# Shaping a helical minibinder against FolD

The surface this binder covers combines a helix bearing a tyrosine and lysines, several loops with exposed backbone, and a stretch where a leucine sits among positively charged residues. It belongs to the bacterial bifunctional protein FolD, an enzyme of folate metabolism.

Target sequence: MAAKIISGINIAKQIKQNIAQKIAQYIVNGYRRPGLAVILVGADPASQVYVNSKRKSCAEIGIESKYYDLPATITEVELLSIIQRLNSDEMIDGILVQLPLPEHINPIHITEAISSDKDVDGFHPYNVGRLCQKIPTLRSCTSYGVMKLLESTHIDLSGLHAVIVGASNIVGRPMAMELLLAGCTVTITHSRTKNLVDHLSSADIVIVGIGHPNFVKGEWLKQGAIVIDVGINRDTYSKKLVGDVDFLTAEAKASFITPVPGGVGPMTVAMLMQNTLQAYEHHLQAV

The binder has 63 residues and three helices.

Starting sequence: RFFDLDEEELEKLVKQFLKAEKKFKKTGDEDIYDYKSTQFYEVLDDDEEFIEFFEEMLDKLDK

Computed backbone of the complex, before any changes:
């Protein structure tokens, strides 16, 4: 029996609509719009695609976005000064620094300089640490988006075995903390893992983000597993974009599966908007 | 044609994807690939026609 498809496109659309309704209500009640500052350093024309996507989403939802298009020659000190000004700006609720940065700028210094209450990407060590300590604030966008996809299945996650294939700071590590918070038993696997198939065969939930097309096979999976594919890859044989999971074989085993494209990806922008709203609401309460 | 960008600008996006893929294959650094993958997700999952264009351009440029 084929798995049910988890549509990230549809879920992200609902989340963005709910955010827009909340913002519209704040505006009717006389409050300011939430503000999102987006910093680009040395951006080439290809980066316009990402900027336009975020700008479109902000406009649709009612978030005031401000773009800082900075030359590649900017020094780290100058960038930090801009960030400190934005940290103090009462009209700015979220600050996003679009990567990559020029090699002379240390991205760790930049991430840590962003005020944790404006860290809408959710990568500041303070926010990740709070998630680890069961008192989350702003959450990493991709892993938070995956939790929303899992919620859409209406399956009680508490006590389930979750296996994460990939241990990146962007996905795998915060994903482990999110699943632990939800009451899962979590196994984190990576390129040095021995006996990966044994870990996968017992998993109720499988999250894959490693950048290897069609790597996880359906025959490795437990019958009825929930499968979340974070990857996007070029399949040189079919010339199609595919995930890290072999969708056809996994679909035959899973109860729920995300497609690639149309699964995890749409959630990333939706969660950025959700974090911006959350930061905005926090800032309104502090006034 | 897409995002108010001409074909030359869209080719640069596809080349950026290929460059990130090469860097990941060379280094094996999951953070590098995951970051680049999530950026491409922001635009690749929004428009089925764009996805088809992207796939066609990848095929063209991978020669």
């Amino acid at each position: 029996m084929a798995a049910k498809i988890i549509s990230g496109i549809n879920i992200a659309k609902q989340i963005k609509q709910n955010i827009a309704q909340k913002i519209a209500q704040y505006i009717v009640n006389g409050y300011r719009r939430p503000g999102l500052a987006v910093i680009l350093v040395g951006a080439d024309p290809a980066s316009q695609v990402y900027v336009n996507s975020k700008r479109k989403s902000c406009a649709e939802i009612g978030i005031e976005s401000k773009y800082y298009d900075l030359p590649a020659t900017i020094t780290e000190v100058e960038l930090l000064s801009i960030i400190q000004r934005l940290n103090s700006d009462e009209m700015i609720d979220g600050i996003l620094v679009q990567l990559p940065l020029p090699e002379h700028i240390n991205p760790i210094h930049i991430t840590e300089a962003i005020s944790s209450d404006k860290d809408v990407d959710g990568f500041h060590p303070y926010n990740v640490g709070r998630l680890c300590q069961k008192i989350p604030t702003l959450r990493s966008c991709t892993s938070y988006g995956v939790m929303k996809l899992l919620e859409s299945t209406h399956i009680d996650l508490s006590g389930l075995h979750a296996v994460i294939v990939g241990a990146s700071n962007i996905v795998g590590r915060p994903m482990a903390m999110e699943l632990l918070l939800a009451g899962c038993t979590v196994t984190i696997t990576h390129s040095r893992t021995k006996n990966l198939v044994d870990h996968l065969s017992s998993a109720d939930i499988v999250i894959v983000g490693i950048g290897h097309p069609n790597f996880v096979k359906g025959e490795w999976l437990k019958q009825g597993a929930i499968v979340i594919d974070v990857g996007i890859n070029r399949d040189t044989y079919s010339k199609k974009l595919v995930g890290d999971v072999d969708f056809l074989t996994a679909e035959a085993k899973a109860s729920f599966i995300t497609p690639v494209p149309g699964g995890v990806g749409p959630m990333t922008v939706a969660m950025l908007m959700q974090n911006t709203l959350q930061a905005y609401e926090h800032h309104l309460q502090a006034v | 044609r897409f995002f108010d960008l001409d074909e030359e600008e869209l080719e640069k996006l596809v080349k950026q994807f290929l460059k990130a893929e090469k860097k990941f294959k060379k280094t094996g650094d999951e953070d590098i690939y995951d970051y680049k993958s999530t950026q491409f997700y922001e635009v690749l999952d929004d428009d089925e026609e764009f996805i088809e264009f992207f796939e066609e351009m990848l095929d063209k440029l991978d020669k």

Every structure and every effect on binding here is computed rather than measured. Each step changes the binder and is compared with the baseline, the best design up to that point.

## The central helix and its surroundings

Q: How is changing lysine 36 to valine predicted to affect binding?

A: It leaves predicted binding about as it is. Position 36 lies in the binder's central helix, and neither side chain holds a lasting contact with the target, which may be why losing the charge matters little. The baseline stays.

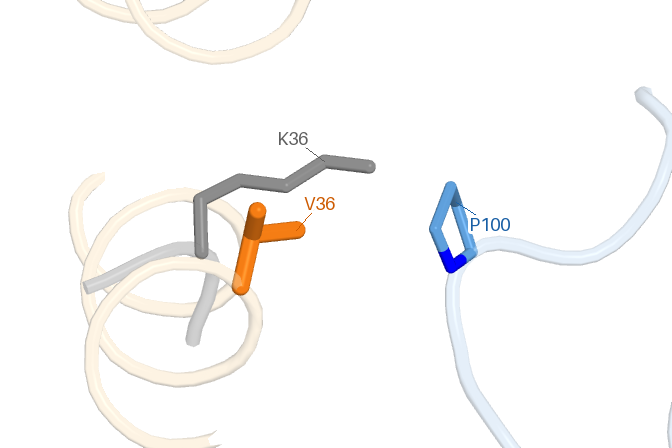
Lysine 36 to valine near target Pro100, with the old side chain in gray, the new one in orange and the target in blue. Here and below, any dashes link polar atoms that lie close in one sampled model; the discussion ignores those that don't recur across predictions.

Q: Is the glutamate 42 to asparagine variant a poorer predicted binder than the baseline?

A: No, it is modelled as roughly equivalent. This central-helix position loses its salt bridge to target Lys54, but still rests against target Lys54 and Val269 and keeps its backbone hydrogen bond to target Ser53. The charge pair seems dispensable, though the baseline retains glutamate.

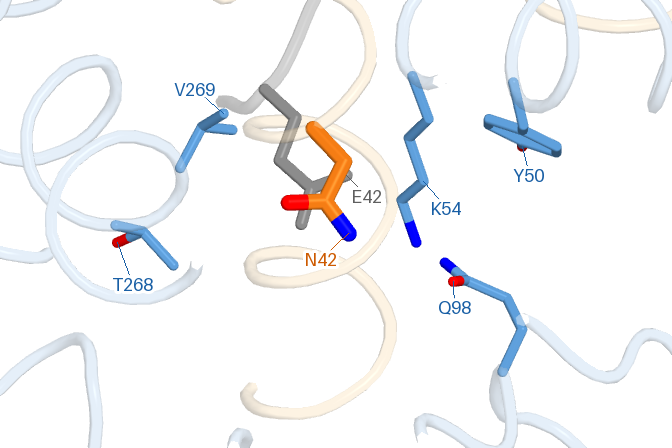
Glutamate 42 to asparagine beside target Tyr50, Lys54 and Val269.

Q: Is the aspartate 34 to leucine variant expected to bind more tightly than the baseline?

A: Yes, it is predicted to bind more tightly. In the central helix, Asp34 hydrogen-bonds to target Ser168 and touches target Val171. Leucine instead lies against target Gly209, while binder Lys36 gains contact with target Pro100. Burying a carboxylate costs favourable interactions with water, so a nonpolar group plausibly suits this spot better. Leu34 joins the baseline.

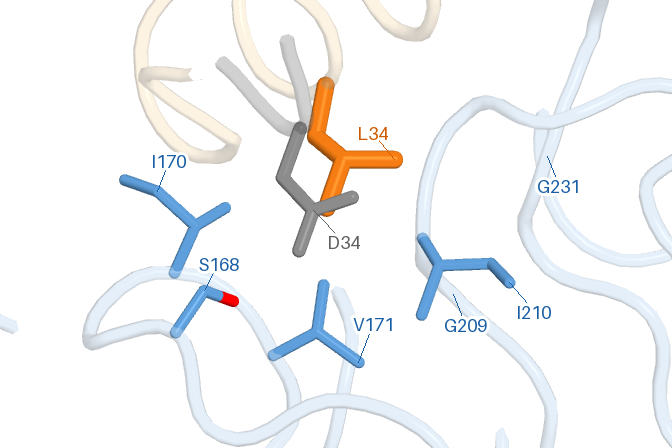
Aspartate 34 to leucine among target Ser168, Val171 and Gly209.

Q: Should changing glutamate 55 to glutamine be considered a downgrade?

A: Yes, a predicted downgrade. Both side chains reach from the binder's third helix to target Lys240, but glutamine loses the hydrogen bond to the backbone of target Leu241. That loss, or the missing negative charge beside the target's lysines, may be responsible. Glu55 stays.

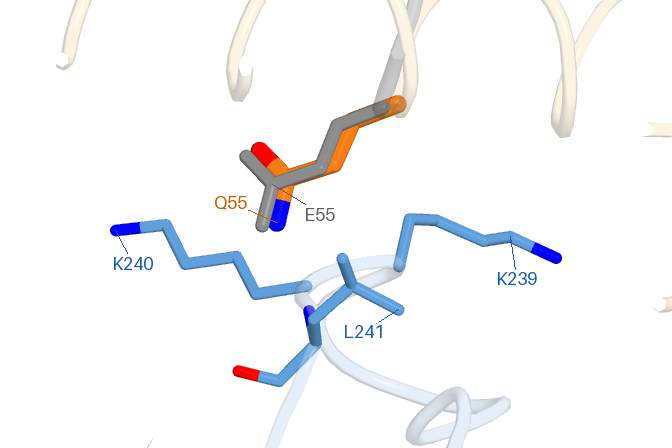
Glutamate 55 to glutamine beside target Lys239, Lys240 and Leu241.

Q: How does changing threonine 38 to isoleucine affect the computed favourability of binding?

A: It is essentially unaffected in the model. From the central helix, threonine only grazes target Thr142 and Thr268, whereas the larger isoleucine settles against both. The closer fit brings no clear benefit and is not kept.

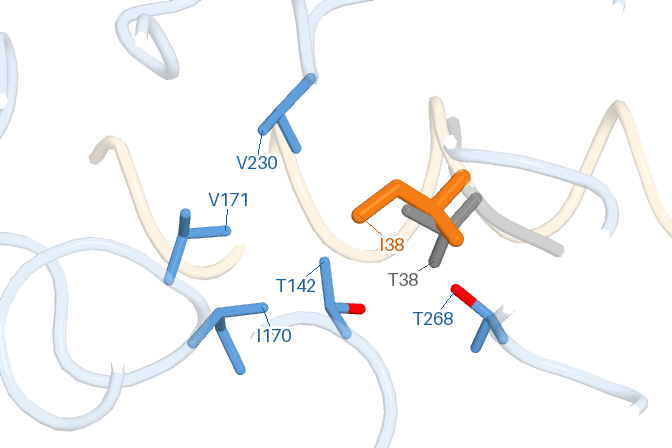
Threonine 38 to isoleucine near target Thr142 and Thr268.

Q: What does changing glutamate 30 to leucine do to predicted binding?

A: It boosts predicted binding. Near the start of the central helix, Glu30 merely brushes target Gly166, Ala167, Ser168 and Ile210. Leucine sits against target Ser168 and Ile210, and binder Leu34, one turn along, now meets target Val171. The leucines probably form a continuous nonpolar patch against these loops. Leu30 is carried forward.

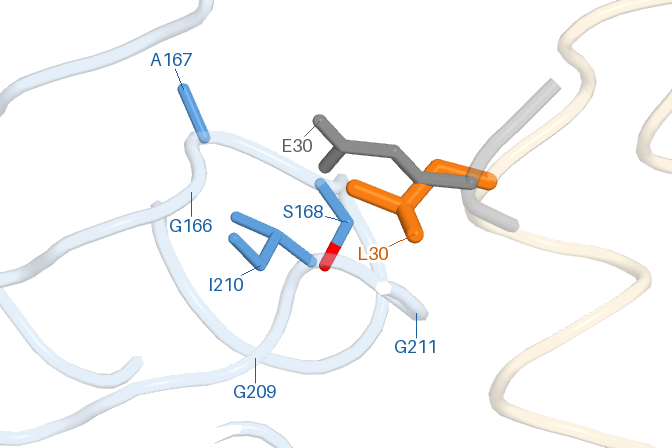
Glutamate 30 to leucine near target Ala167, Ser168 and Ile210.

Q: Is the glutamine 39 to glutamate variant predicted to be a poorer binder?

A: No, it is computed to be about equivalent. Gln39, in the central helix, skims target Tyr50, Gln98 and Leu99. Glutamate, similar in shape but charged, makes fuller contact with that tyrosine. Losses elsewhere, including binder Glu42's backbone hydrogen bond to target Ser53, may offset this. The baseline stays.

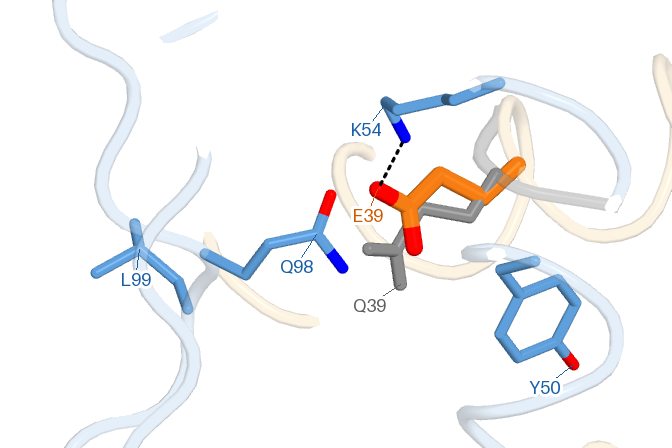
Glutamine 39 to glutamate among target Tyr50, Lys54, Gln98 and Leu99.

## The glycine-rich loop and neighbouring surfaces

Q: Is a variant combining glutamine 16 to aspartate with tyrosine 41 to aspartate expected to bind more tightly?

A: Yes, the model has it binding more tightly. In the central helix, Tyr41 lies across target Ile232, Pro261, Gly265 and Pro266. Asp41 still touches target Pro261 and Gly265, and adds hydrogen bonds to the backbone of target Gly262 and Gly265. Here a glycine-rich loop leads into a helix, an arrangement whose free backbone NH groups often welcome an anion.

In the binder's first helix, Gln16 touches target Asp44 and Ala46. Asp16 keeps the alanine contact and hydrogen-bonds to target Tyr50, although it brings a like charge near target Asp44. Either change could account for the gain, and both enter the baseline.

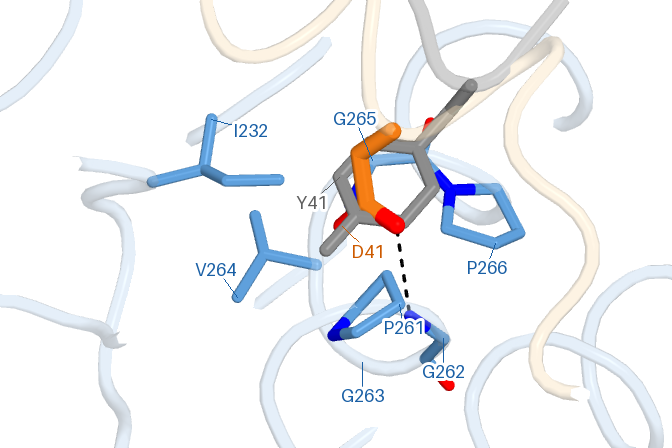
Tyrosine 41 to aspartate beside target Pro261, Gly262 and Gly265.

Q: Should serine 37 to glutamine, together with glutamate 42 to methionine, count as a downgrade?

A: No, the prediction is essentially a lateral move. Both lie in the central helix. Ser37 hardly reaches the target, while glutamine meets target Gly231 and Ile232 and hydrogen-bonds to the latter's backbone and to target Asn233. Met42 trades glutamate's polar links with target Ser53 and Lys54 for packing against target Tyr50 and Lys54, and still touches target Val269.

Binder Tyr33 also loses its hydrogen bond to target Ile232, so gains and losses may cancel. Neither change is kept.

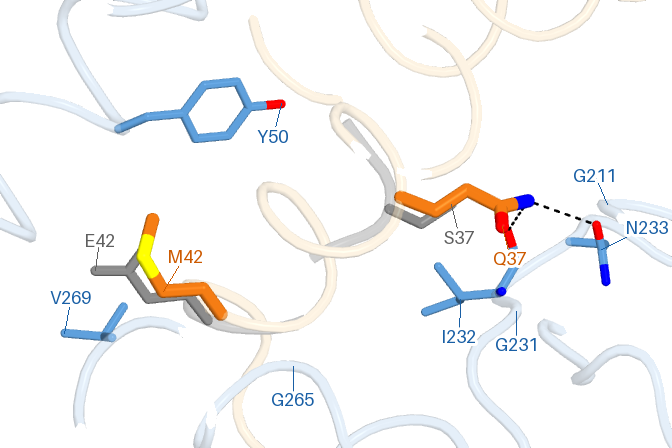
Serine 37 to glutamine and glutamate 42 to methionine, with target Tyr50, Ile232, Asn233 and Val269.

Q: How does the computed favourability of binding respond to aspartate 46 to tyrosine plus glutamate 55 to aspartate?

A: It hardly moves in the model. In a binder loop, Asp46 touches target Ile9; tyrosine instead reaches target Leu241 and Pro261 and hydrogen-bonds to the leucine's backbone. Shortening binder residue 55 gives up its own bond to that backbone and shifts it from target Lys240 to a salt bridge with target Lys239. The new contacts may compensate for the old. The baseline stays.

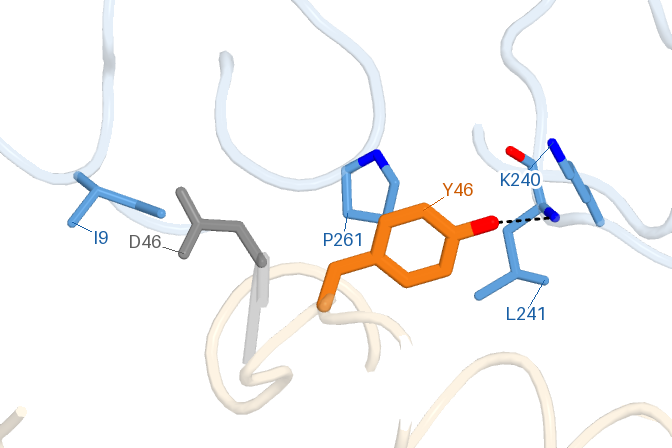
Aspartate 46 to tyrosine near target Ile9, Leu241 and Pro261.

## The arginine loop and the tyrosine-bearing helix

Q: Briefly, how does changing phenylalanine 17 to tyrosine alter predicted binding?

A: It erodes predicted binding. From the first helix, Phe17 rests against target Asn233, Arg234 and Leu241. Tyrosine adds a hydrogen bond to the arginine's backbone but loses the leucine contact. Accommodating the hydroxyl may shift the binder, since salt bridges from binder Lys19 to target Asp44 and from binder Glu42 to target Lys54 also disappear. Phe17 stays.

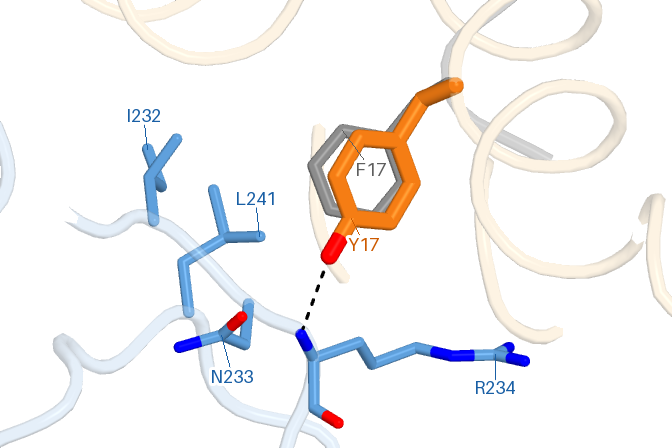
Phenylalanine 17 to tyrosine beside target Asn233, Arg234 and Leu241.

Q: On the present baseline, does glutamine 39 to glutamate make a poorer predicted binder?

A: No, it again gives a roughly equivalent one in the model. Glutamate keeps contact with target Tyr50, hydrogen-bonds to target Gln98 and forms a salt bridge with target Lys54. Binder Glu42 loses its bridge to that lysine, which suggests a simple exchange of partners. Gln39 stays.

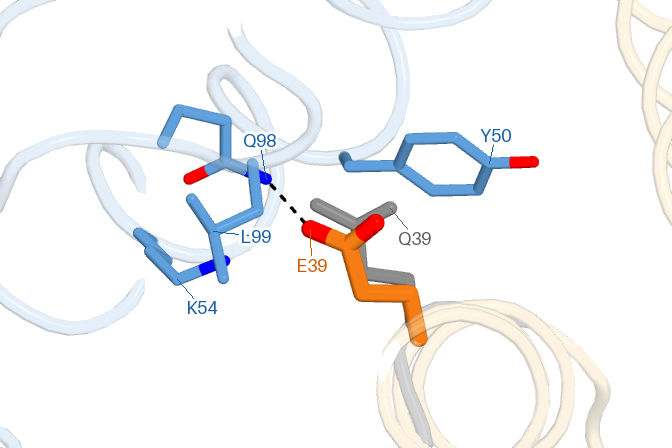
Glutamine 39 to glutamate near target Tyr50, Lys54 and Gln98.

Q: With glutamate 9 to tyrosine and phenylalanine 24 to threonine, is tighter binding expected?

A: No; predicted binding is far weaker. Both positions lie in the first helix. Residue 9 shifts its contact from target Val49 to target Pro45. Phe24 covers target Gly211, while the small threonine finds no lasting partner. Glycine leaves room for a ring to lie close to the backbone, so losing that cover is a plausible cause, but this step cannot separate the changes. Both are dropped.

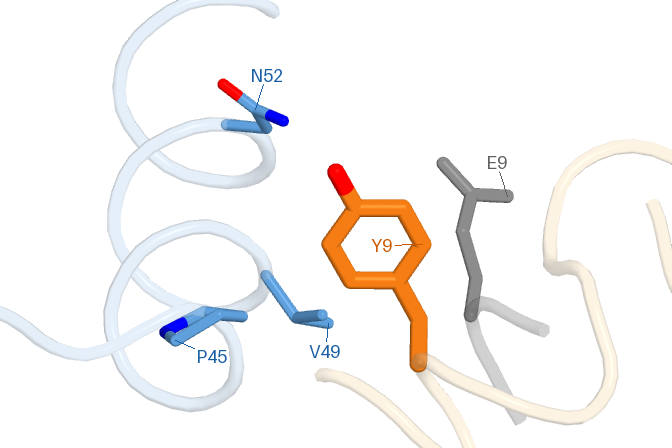
Glutamate 9 to tyrosine near target Pro45, Val49 and Asn52.

Q: Should we regard glutamate 21 to leucine as a downgrade?

A: Yes, a large predicted downgrade. Glu21, in the first helix, forms a salt bridge with target Arg234, whereas leucine holds on to nothing. Other first-helix contacts go too, including binder Phe17's with the same arginine. The charge pair probably helps position this whole helix, and Glu21 stays.

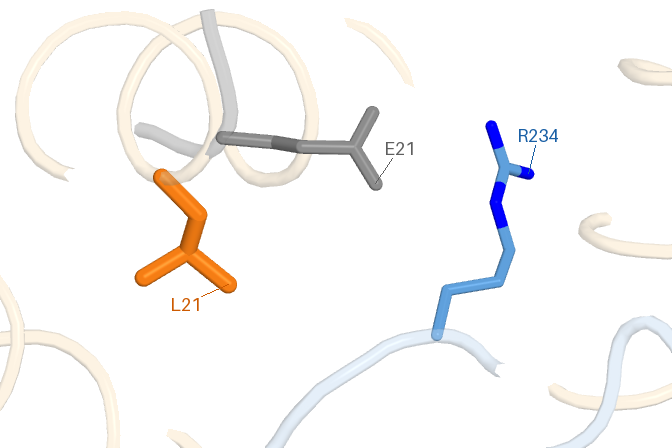
Glutamate 21 to leucine beside target Arg234.

Q: What happens to the computed favourability of binding with phenylalanine 17 to isoleucine and leucine 58 to methionine?

A: It stays about level in the model. Ile17 loses the ring's contacts with target Asn233, Arg234 and Leu241. In the third helix, Met58 keeps leucine's contact with target Arg234 and extends to target Leu241. Methionine may cover for the missing ring, or the ring may be dispensable. Neither change is kept.

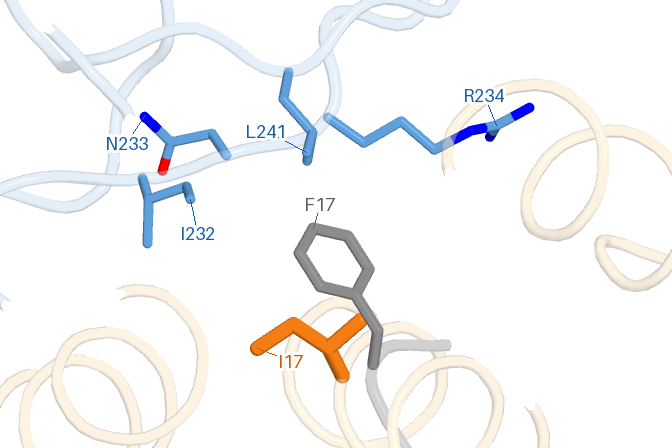
Phenylalanine 17 to isoleucine near target Asn233, Arg234 and Leu241.

## Around target Tyr50 and Gly265

Q: How do aspartate 16 to valine and aspartate 41 to glutamate together change predicted binding?

A: They erode predicted binding. Val16 touches target Ala46 and Tyr50 and removes the like charge near target Asp44, but cannot make aspartate's hydrogen bond to the tyrosine. Glu41 keeps the backbone bonds to target Gly262 and Gly265, adds one to target Gly263, and reaches target Ile232 and Pro266. The richer contacts at the loop apparently do not make up for what the pair loses. The baseline stays.

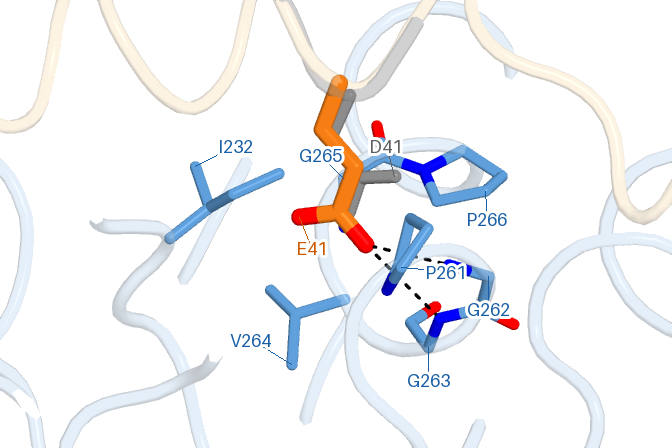
Aspartate 41 to glutamate beside target Gly262, Gly263 and Gly265.

Q: Does aspartate 41 to glutamate alone give a poorer predicted binder?

A: No, it is modelled as about equivalent. The longer acid keeps the backbone bond to target Gly265, loses the one to target Gly262, and touches target Ile232 instead of Pro261. Either acid seems acceptable, which points to Val16, alone or in combination, as the source of the previous step's decline. Asp41 stays.

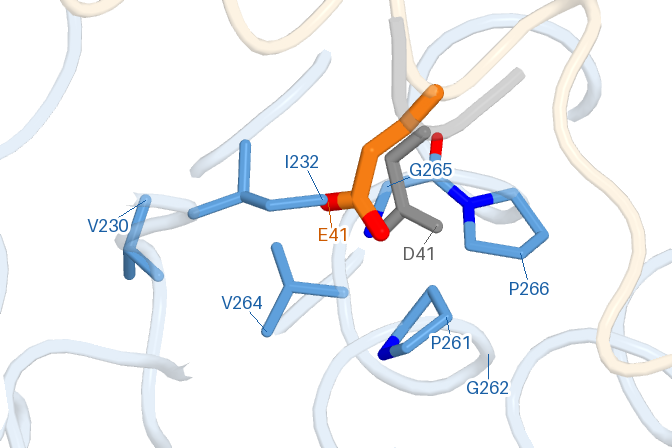
Aspartate 41 to glutamate near target Ile232, Pro261 and Gly265.

## The whole interface

The best design carries glutamine 16 to aspartate, glutamate 30 to leucine, aspartate 34 to leucine and tyrosine 41 to aspartate. It is predicted to be far better than the start, and its interface is modelled with confidence.

Final sequence: RFFDLDEEELEKLVKDFLKAEKKFKKTGDLDIYLYKSTQFDEVLDDDEEFIEFFEEMLDKLDK

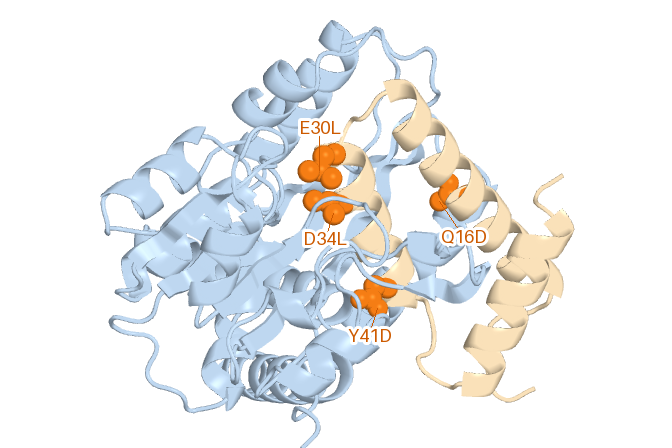
The final complex, with the target in pale blue, the binder in pale orange and the side chains that differ from the start as orange spheres.

On the binder's central helix, the predictions favour leucine over an acid at positions 30 and 34, facing target Ser168, Val171, Gly209 and Ile210. They also favour an acid at 41, bonded to the glycine-rich loop, together with aspartate at 16 beside target Tyr50, although that gain is seen only for the pair.

On the flanking helices, they favour glutamate at 21 for target Arg234 and an acid at 55 near target Lys239 and Lys240. Phenylalanine suits position 17 better than tyrosine, and the ring at 24 is probably worth keeping.

The predictions argue against leucine at 21, glutamine at 55, tyrosine at 9 combined with threonine at 24, and probably valine at 16. Binder positions 36 to 39, 42, 46 and 58 tolerate the changes tried, some only tested in pairs, but extra contacts there bring no clear gain in predicted binding.